Mutating a nanobody against an Hpt domain-containing protein

The target, an Hpt domain-containing protein from Neolewinella agarilytica, has this sequence: MASGDLSFKQELIDVYLRDLTQMKRQLSKAFSERDFVSLKRVFHTLKSNAKVLGSDSLSALCLVLEKASEGKDLKRVASLLPEFSSQVKMHERDLKKSIKGLS

The starting nanobody has this sequence: EVQLVESGGGLVQAGGSLRLFCAASGFTVSDSVMAWLRQAPGKRREWVALILPNGNTSYADSVKDRFTISRDNAKNTVSLQMNSLKPEDTAIYFCARALEHLRILWGQGTQVTVSS

Backbone model:
Amino acid sequence: MASGDLSFKQELIDVYLRDLTQMKRQLSKAFSERDFVSLKRVFHTLKSNAKVLGSDSLSALCLVLEKASEGKDLKRVASLLPEFSSQVKMHERDLKKSIKGLS
Amino acid sequence: EVQLVESGGGLVQAGGSLRLFCAASGFTVSDSVMAWLRQAPGKRREWVALILPNGNTSYADSVKDRFTISRDNAKNTVSLQMNSLKPEDTAIYFCARALEHLRILWGQGTQVTVSS
């Protein structure tokens, strides 16, 4: 297999899917509390994870959201959340399909 | 140049302990998903442990509670502490880094042999 070890890829996807539920909860709490430090931290993590897991579009959106959080721009974060939620849902579905296709 | 170099492998008796090291160059370990995998004779390579940039770890069931993955950011290394070793842990152990789009950078591997 030119792309590397299947078992590592499967576990990485599984760990990411479990963490994603927690990260969504963390984002909701941080946004409601205007906790920009936590917003920046979670978007930074999602940016890196999405890039590893093959979603360049979600990674790019997370970079914008990370920068908006660093700048404490609540209006910009709020304006991007609908697109973020949509992209996260698509990414999650794609990862679940990837696990089934690997088995 | 980006490289992963494993060390610390060898022969150890069952019940013993061994610590593997992975020296990384050309990138920052704490910014990366790092892992240990192993390949026993005649078997497919399997993952053993991973550590995420945020510090979260995950372990294969077969090594859970016996193996610990950690990193030393100052030395830019990842290590695998292996306790309560069993003959079935005999394998070549590989350090790995996850890259974009699930590409994987592999080290050369280090042999661990557990005798009964």

The site is almost entirely helical. One stretch of the target presents F8, L12 and V15 among the charged D5, K9, E11 and D19, while another runs from H44 through K51, V52 and L53 to the loop residue G54 and on to D56. At the start, the nanobody's A35, L37, W47, L50, A98 and I104 gather around target F8, and its CDR3 forms backbone hydrogen bonds with target K51 and V52. Residues are numbered sequentially along each chain, not by an antibody scheme.

All structures and outcomes here are computed, and none has been tested at the bench. Each trial mutates the nanobody and is compared with the reference, the best design up to that point.

Trial 1. L to N at position 52, with E to R at position 100, ranks lower than the starting design. In CDR2, a leucine that grazes target L12, V15 and D19 becomes an asparagine hydrogen-bonded to D19. In CDR3, the charge reversal trades a salt bridge with target K51 for one with target D56. Both new side chains find partners, but the nanobody's L50 loses target F8 and E11, and its W47 loses target S7. That loosening may be the cost, though it cannot be assigned to either mutation.

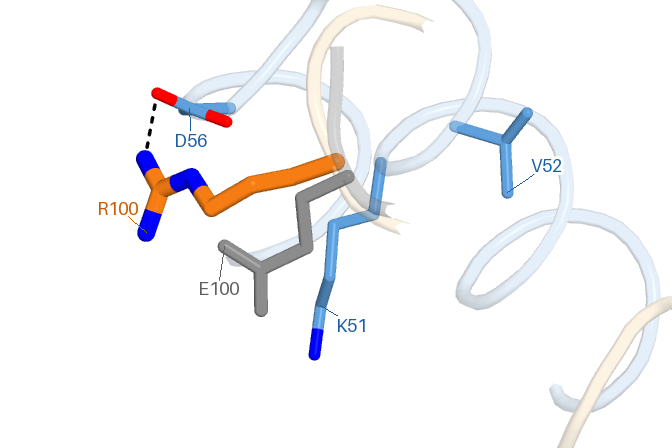
E to R at position 100 with target K51, V52 and D56, showing the old side chain in gray, the new one in orange and target residues in blue. Only one of the repeated predictions is pictured each time, with dashes for its possible hydrogen bonds; only those that persist from model to model count as bonds in the text.

Trial 2. H to L at position 101 is expected to hurt. This CDR3 histidine makes backbone hydrogen bonds with target K51 and V52, rests against target G54 and hydrogen-bonds to target D56. Leucine only brushes V52 and G54. Its side chain cannot bond to an aspartate, and the loss of its backbone bonds suggests that the loop also shifts.

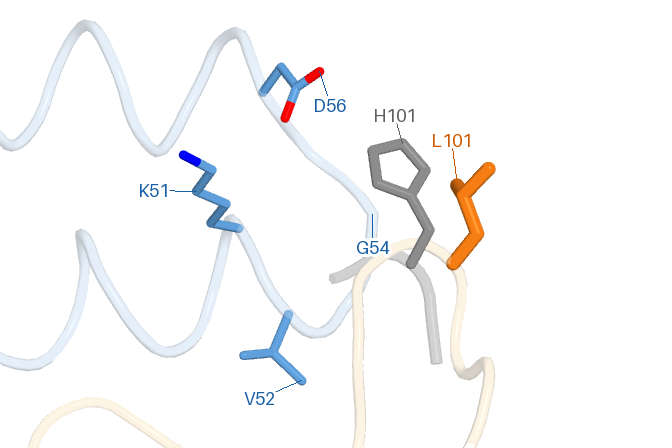
H to L at position 101, shown with target K51, V52, G54 and D56.

Trial 3. With I to N at position 104, the design comes out behind in the prediction. The CDR3 isoleucine lies against target D5, F8 and K9, whereas asparagine keeps only F8, and the nanobody's W106 also loses target D5. A polar amide is probably a poor cover for an aromatic ring and the aliphatic stem of a lysine.

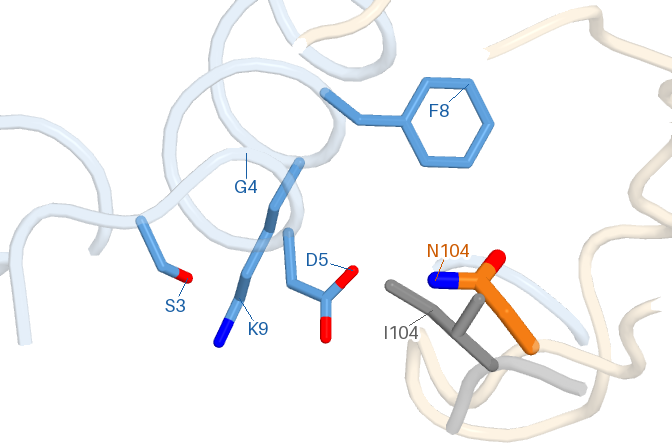
I to N at position 104, shown with target S3, G4, D5, F8 and K9.

Trial 4. S to V at position 58 and L to T at position 102 together give a far poorer predicted binder. In the reference, the CDR2 serine hydrogen-bonds to target E11, while the CDR3 leucine contacts target K9 and L53 and bonds through its backbone to target V52. Valine has no hydroxyl, and threonine offers less hydrophobic reach. The mutant cannot be placed reliably on the target, so there are no new contacts to tell us which change matters more.

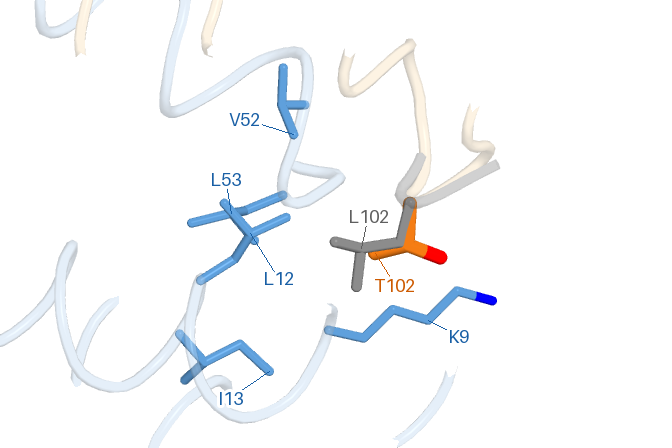
L to T at position 102, shown with target K9, L12, I13, V52 and L53.

Trial 5. N to S at position 54 is predicted to boost binding. The CDR2 asparagine only skims target T45, whereas serine hydrogen-bonds to target D19, a natural pairing of hydroxyl and carboxylate. In CDR1, D31 gains hydrogen bonds to target H44 and S48, which suggests that the nanobody settles a little differently. Its L102 and W106 give up contact with target L53 and D5, respectively. This design becomes the reference.

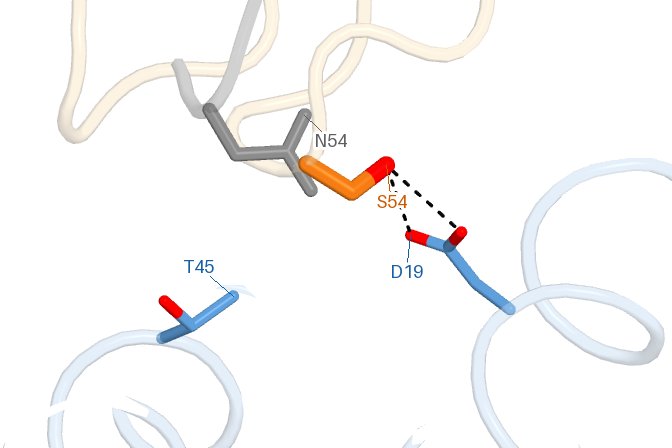
N to S at position 54, shown with target D19 and T45.

Trial 6. H to L at position 101, now on the S54 background, ranks far lower. Again the hydrogen bonds to target K51, V52 and D56 give way to glancing contact with target V52 and G54. This time the neighboring L102 also loses its backbone bond to target V52, and that wider detachment of CDR3 may explain the larger penalty.

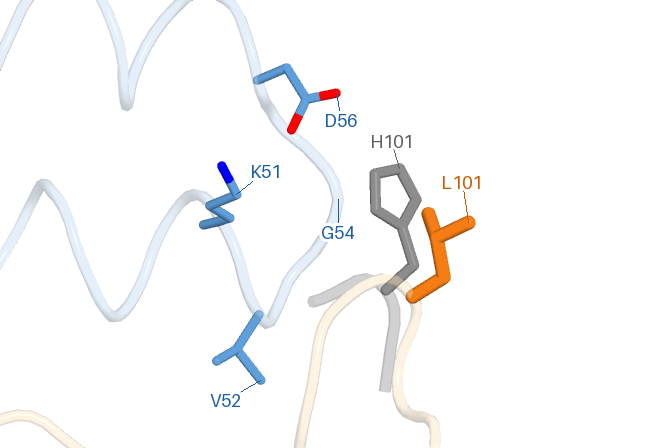
H to L at position 101, shown with target K51, V52, G54 and D56.

Trial 7. V to I at position 33 comes out ahead in the prediction. The CDR1 valine sits against target L12, and isoleucine keeps that contact while also reaching target V52. The extra carbon plausibly fills space between these hydrophobic side chains without giving up the branched shape. The reference now carries I33 and S54.

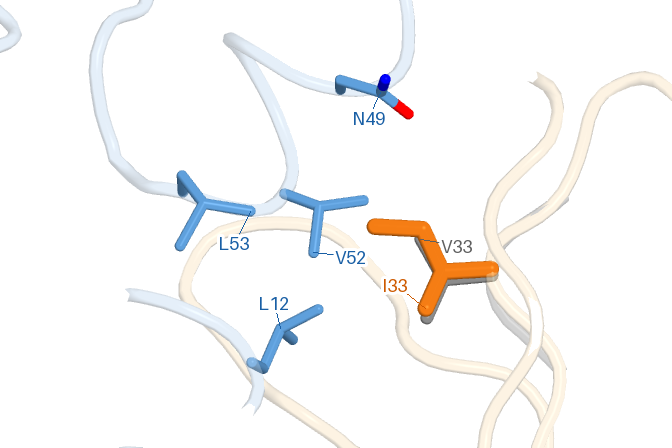
V to I at position 33, shown with target L12, N49, V52 and L53.

Trial 8. S to G at position 54 is predicted to diminish binding. Removing the side chain removes the hydrogen bond to target D19, leaving only a faint contact. The nanobody's L52 picks up target Y16, but that apparently does not compensate. Glycine may also make CDR2 more flexible.

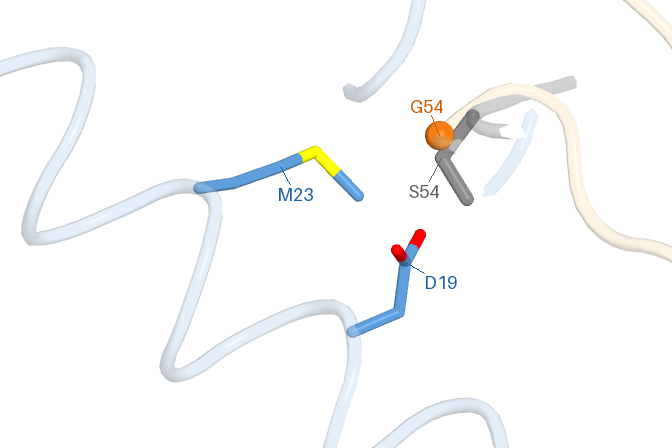
S to G at position 54, shown with target D19 and M23.

Trial 9. D to T at position 31, combined with S to R at position 58, ranks lower. The aspartate's hydrogen bonds to target H44 and S48 fade to marginal contacts with threonine. Arginine replaces the serine's hydrogen bond to target E11 with a salt bridge and lies against target V15, but it also brings positive charge close to target R18. Either the lost CDR1 bonds or the repulsion could outweigh the new salt bridge.

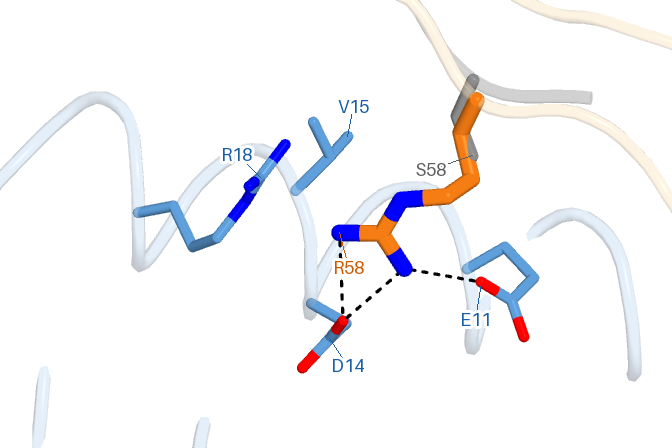
S to R at position 58, shown with target E11, D14, V15 and R18.

Trial 10. N to K at position 56 and H to Q at position 101 leave the prediction about level, and neither is kept. In CDR2, asparagine hydrogen-bonds to target D19 and Q22; lysine retains the Q22 bond and lies along target V15 and D19. Glutamine loses the histidine's contacts with target K51, G54 and D56 but, unlike leucine, keeps the backbone bond to target V52. The nanobody's L102 also regains target L53. A polar residue may be enough to hold CDR3 in place, although the two mutations could be offsetting each other.

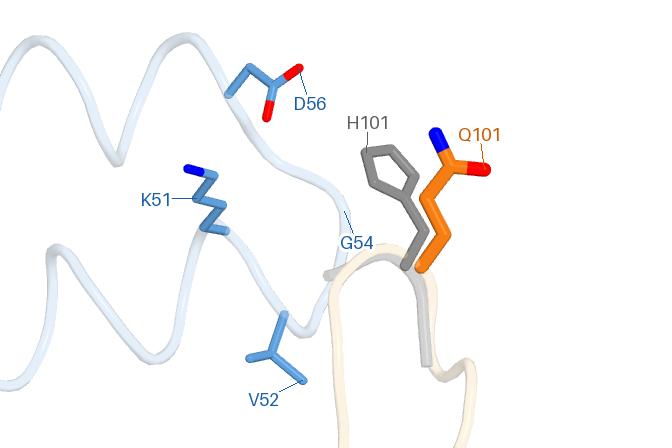
H to Q at position 101, shown with target K51, V52, G54 and D56.

Trial 11. L to F at position 99 makes no clear difference to the ranking, so the reference stands. Both side chains at this CDR3 position have only fringe contact with target V52. The nanobody's L50 gains target E11, but the ring itself finds no new surface to cover.

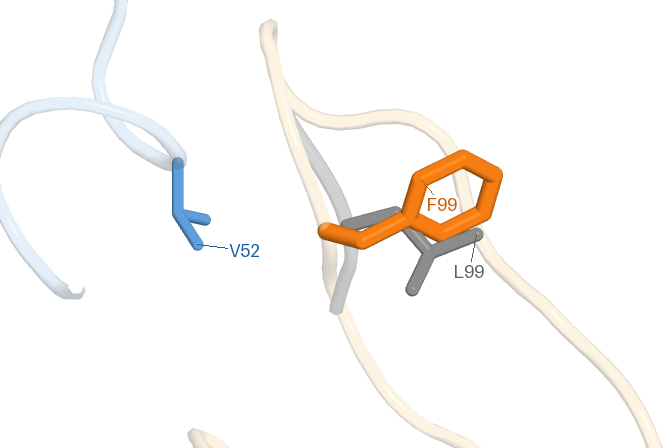
L to F at position 99, shown with target V52.

Trial 12. The design with L to G at position 52 and L to R at position 102 is a poorer predicted binder. Glycine largely gives up the leucine's contact with target V15 and D19, and the nearby S54 loses its hydrogen bond to that aspartate. Arginine keeps the backbone bond to target V52 but loses the leucine's contact with target K9. New hydrogen bonds from the nanobody's D31 to target T45 and N49 do not appear to make up for losses in both loops.

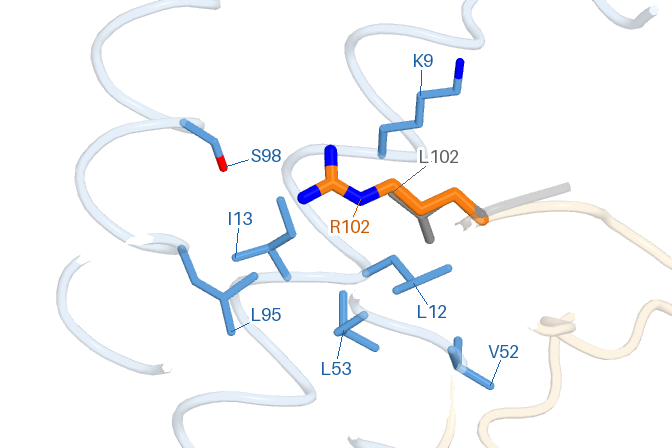
L to R at position 102, shown with target K9, L12, I13, V52, L53, L95 and S98.

Trial 13. S to N at position 54, a return to the starting residue, comes out behind in the prediction. Here asparagine hydrogen-bonds to target D19 just as serine does, so the contacts do not explain the drop. Taken with the glycine result, it suggests that this position prefers a side chain that is both small and able to donate a hydrogen bond.

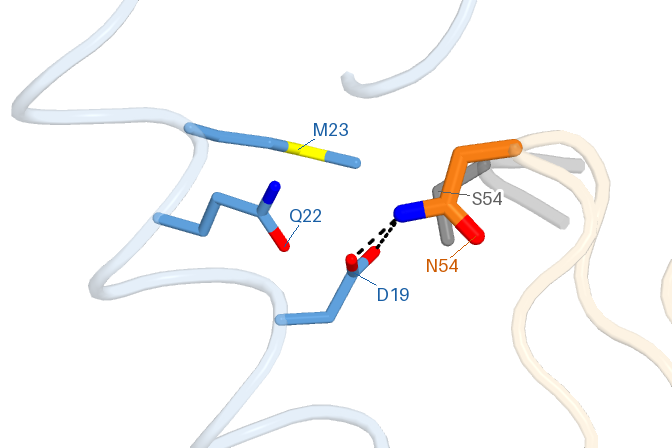
S to N at position 54, shown with target D19, Q22 and M23.

Trial 14. With L to Y at position 99, the design ranks about the same and is not carried forward. Tyrosine, like leucine and phenylalanine, scarcely meets target V52. Elsewhere the nanobody's R44 touches target A2 and its L50 touches target E11, with no evident benefit. Position 99 seems to lie at a tolerant edge of the interface.

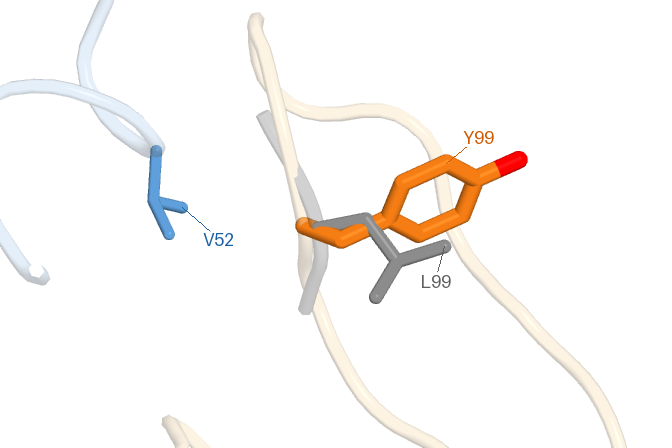
L to Y at position 99, shown with target V52.

Trial 15. P to Q at position 53 is predicted to leave binding much as it is, and the reference is unchanged. The CDR2 proline rests against target T45 and N49; glutamine keeps T45 and hydrogen-bonds to N49. Meanwhile the nanobody's I33 exchanges target V52 for N49. The added polar bond and the lost hydrophobic contact may roughly cancel.

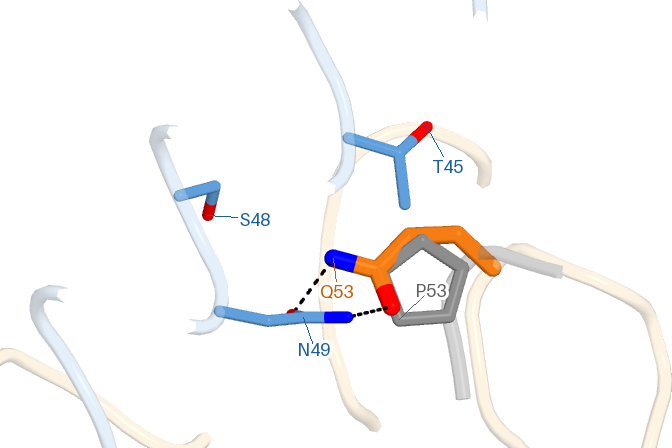
P to Q at position 53, shown with target T45, S48 and N49.

Trial 16. S to N at position 54, together with L to R at position 102, is expected to hurt a great deal. Asparagine still bonds to target D19. Arginine, however, loses the leucine's backbone bond to target V52 and sets its positive charge beside target K9, while the nanobody's H101 lets go of target G54 and D56. Since the asparagine alone costs less on the same reference in trial 13, the extra damage points to the arginine, probably through repulsion and a displaced CDR3.

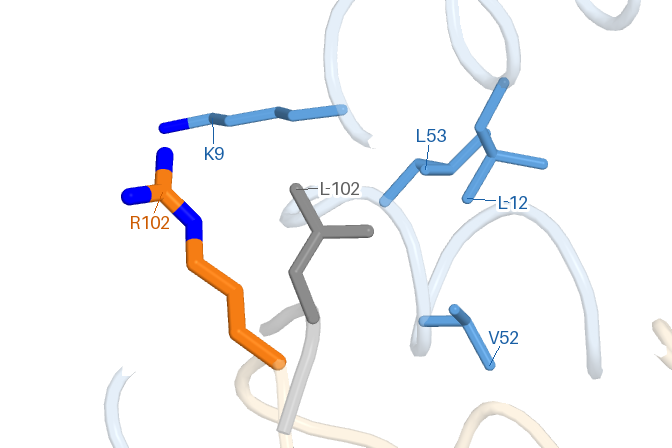
L to R at position 102, shown with target K9, L12, V52 and L53.

Trial 17. A to V at position 98 with L to S at position 102 ranks lower. In CDR3, the alanine of the reference just reaches target V52, while valine makes fuller contact with both V52 and F8. Serine loses the leucine's contact with target K9 and its backbone bond to V52, and the nanobody's H101 comes away from target K51, G54 and D56. The loss of the leucine is the likelier culprit, but the mutations are not tested separately.

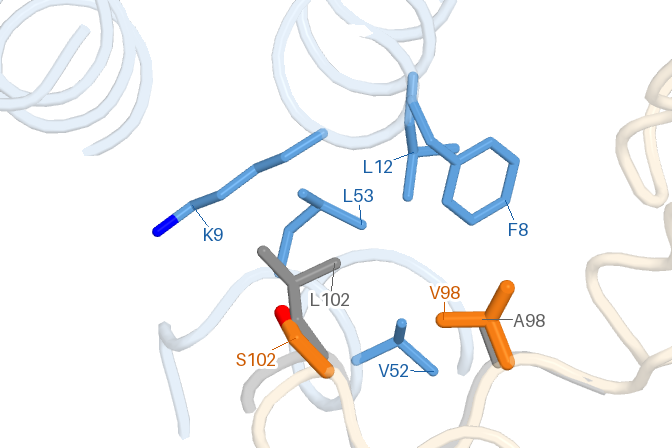
L to S at position 102 and A to V at position 98, shown with target F8, K9, L12, V52 and L53.

Trial 18. L to W at position 52 comes out far behind in the prediction. Leucine lies against target V15 and D19, whereas tryptophan spreads across target L12, V15, Y16 and N49. Its neighbors pay for that reach: I33 loses target L12, P53 loses target N49, and S54 loses its hydrogen bond to target D19. The large ring seems to wedge them away from their partners.

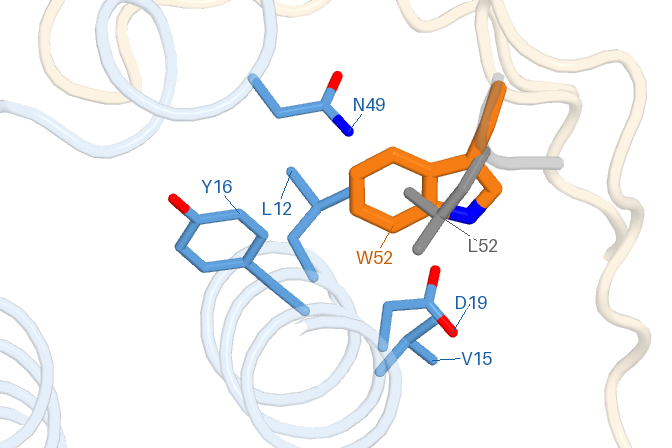
L to W at position 52, shown with target L12, V15, Y16, D19 and N49.

Trial 19. P to I at position 53 and A to P at position 98 together are expected to help. Isoleucine keeps the old proline's contact with target T45 but not with N49. The new CDR3 proline fits against target F8 and L12, where alanine only grazed target V52. The framework's L37 also gains target F8, although I33 loses target V52. Better enclosure of F8, perhaps with a stiffer CDR3 base, is a plausible explanation, but neither mutation can be credited alone. Both enter the reference.

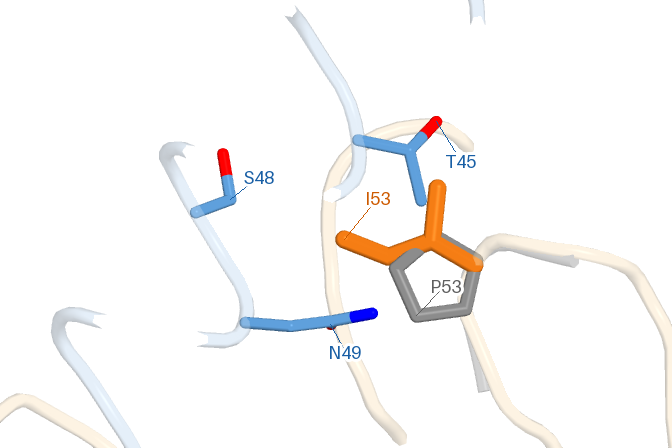
P to I at position 53, shown with target T45, S48 and N49.

That design is the best of the run. It differs from the starting nanobody at I33, I53, S54 and P98, ranks far higher, and has a confidently predicted interface.

Its sequence is: EVQLVESGGGLVQAGGSLRLFCAASGFTVSDSIMAWLRQAPGKRREWVALILISGNTSYADSVKDRFTISRDNAKNTVSLQMNSLKPEDTAIYFCARPLEHLRILWGQGTQVTVSS

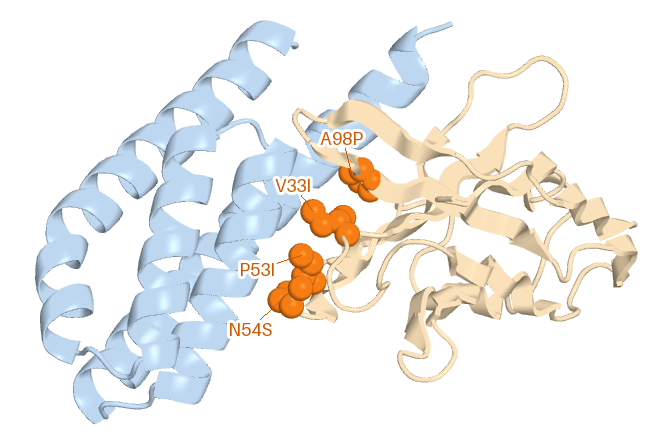
The whole final complex, with the target in pale blue, the nanobody in pale orange and the side chains that differ from the start as orange spheres.

What the predictions favor against this target is a close hydrophobic fit around its F8, L12 and V15. The nanobody supplies it through I33, A35, L37, W47, L50, L52, P98 and I104. Isoleucine is preferred to valine at position 33 and to asparagine at position 104. Position 52 appears to suit a medium aliphatic side chain: tryptophan fares very poorly, and asparagine and glycine occur only in lower-ranked pairs.

Around that core, the favored design places short polar side chains against polar target residues: S54 and N56 against target D19, S58 against target E11, and D31 against target H44. Serine at position 54 has the most direct support. In CDR3, the predictions favor keeping the backbone bonded to target K51 and V52, with histidine, or possibly glutamine, at position 101 and leucine at position 102. Position 99 tolerates aromatic rings without gain, and position 53 accepts varied side chains next to target T45.

The changes to avoid, on these predictions, are leucine at position 101, positive charge near target K9 and perhaps R18, and bulk that gains contacts for one residue by displacing its neighbors.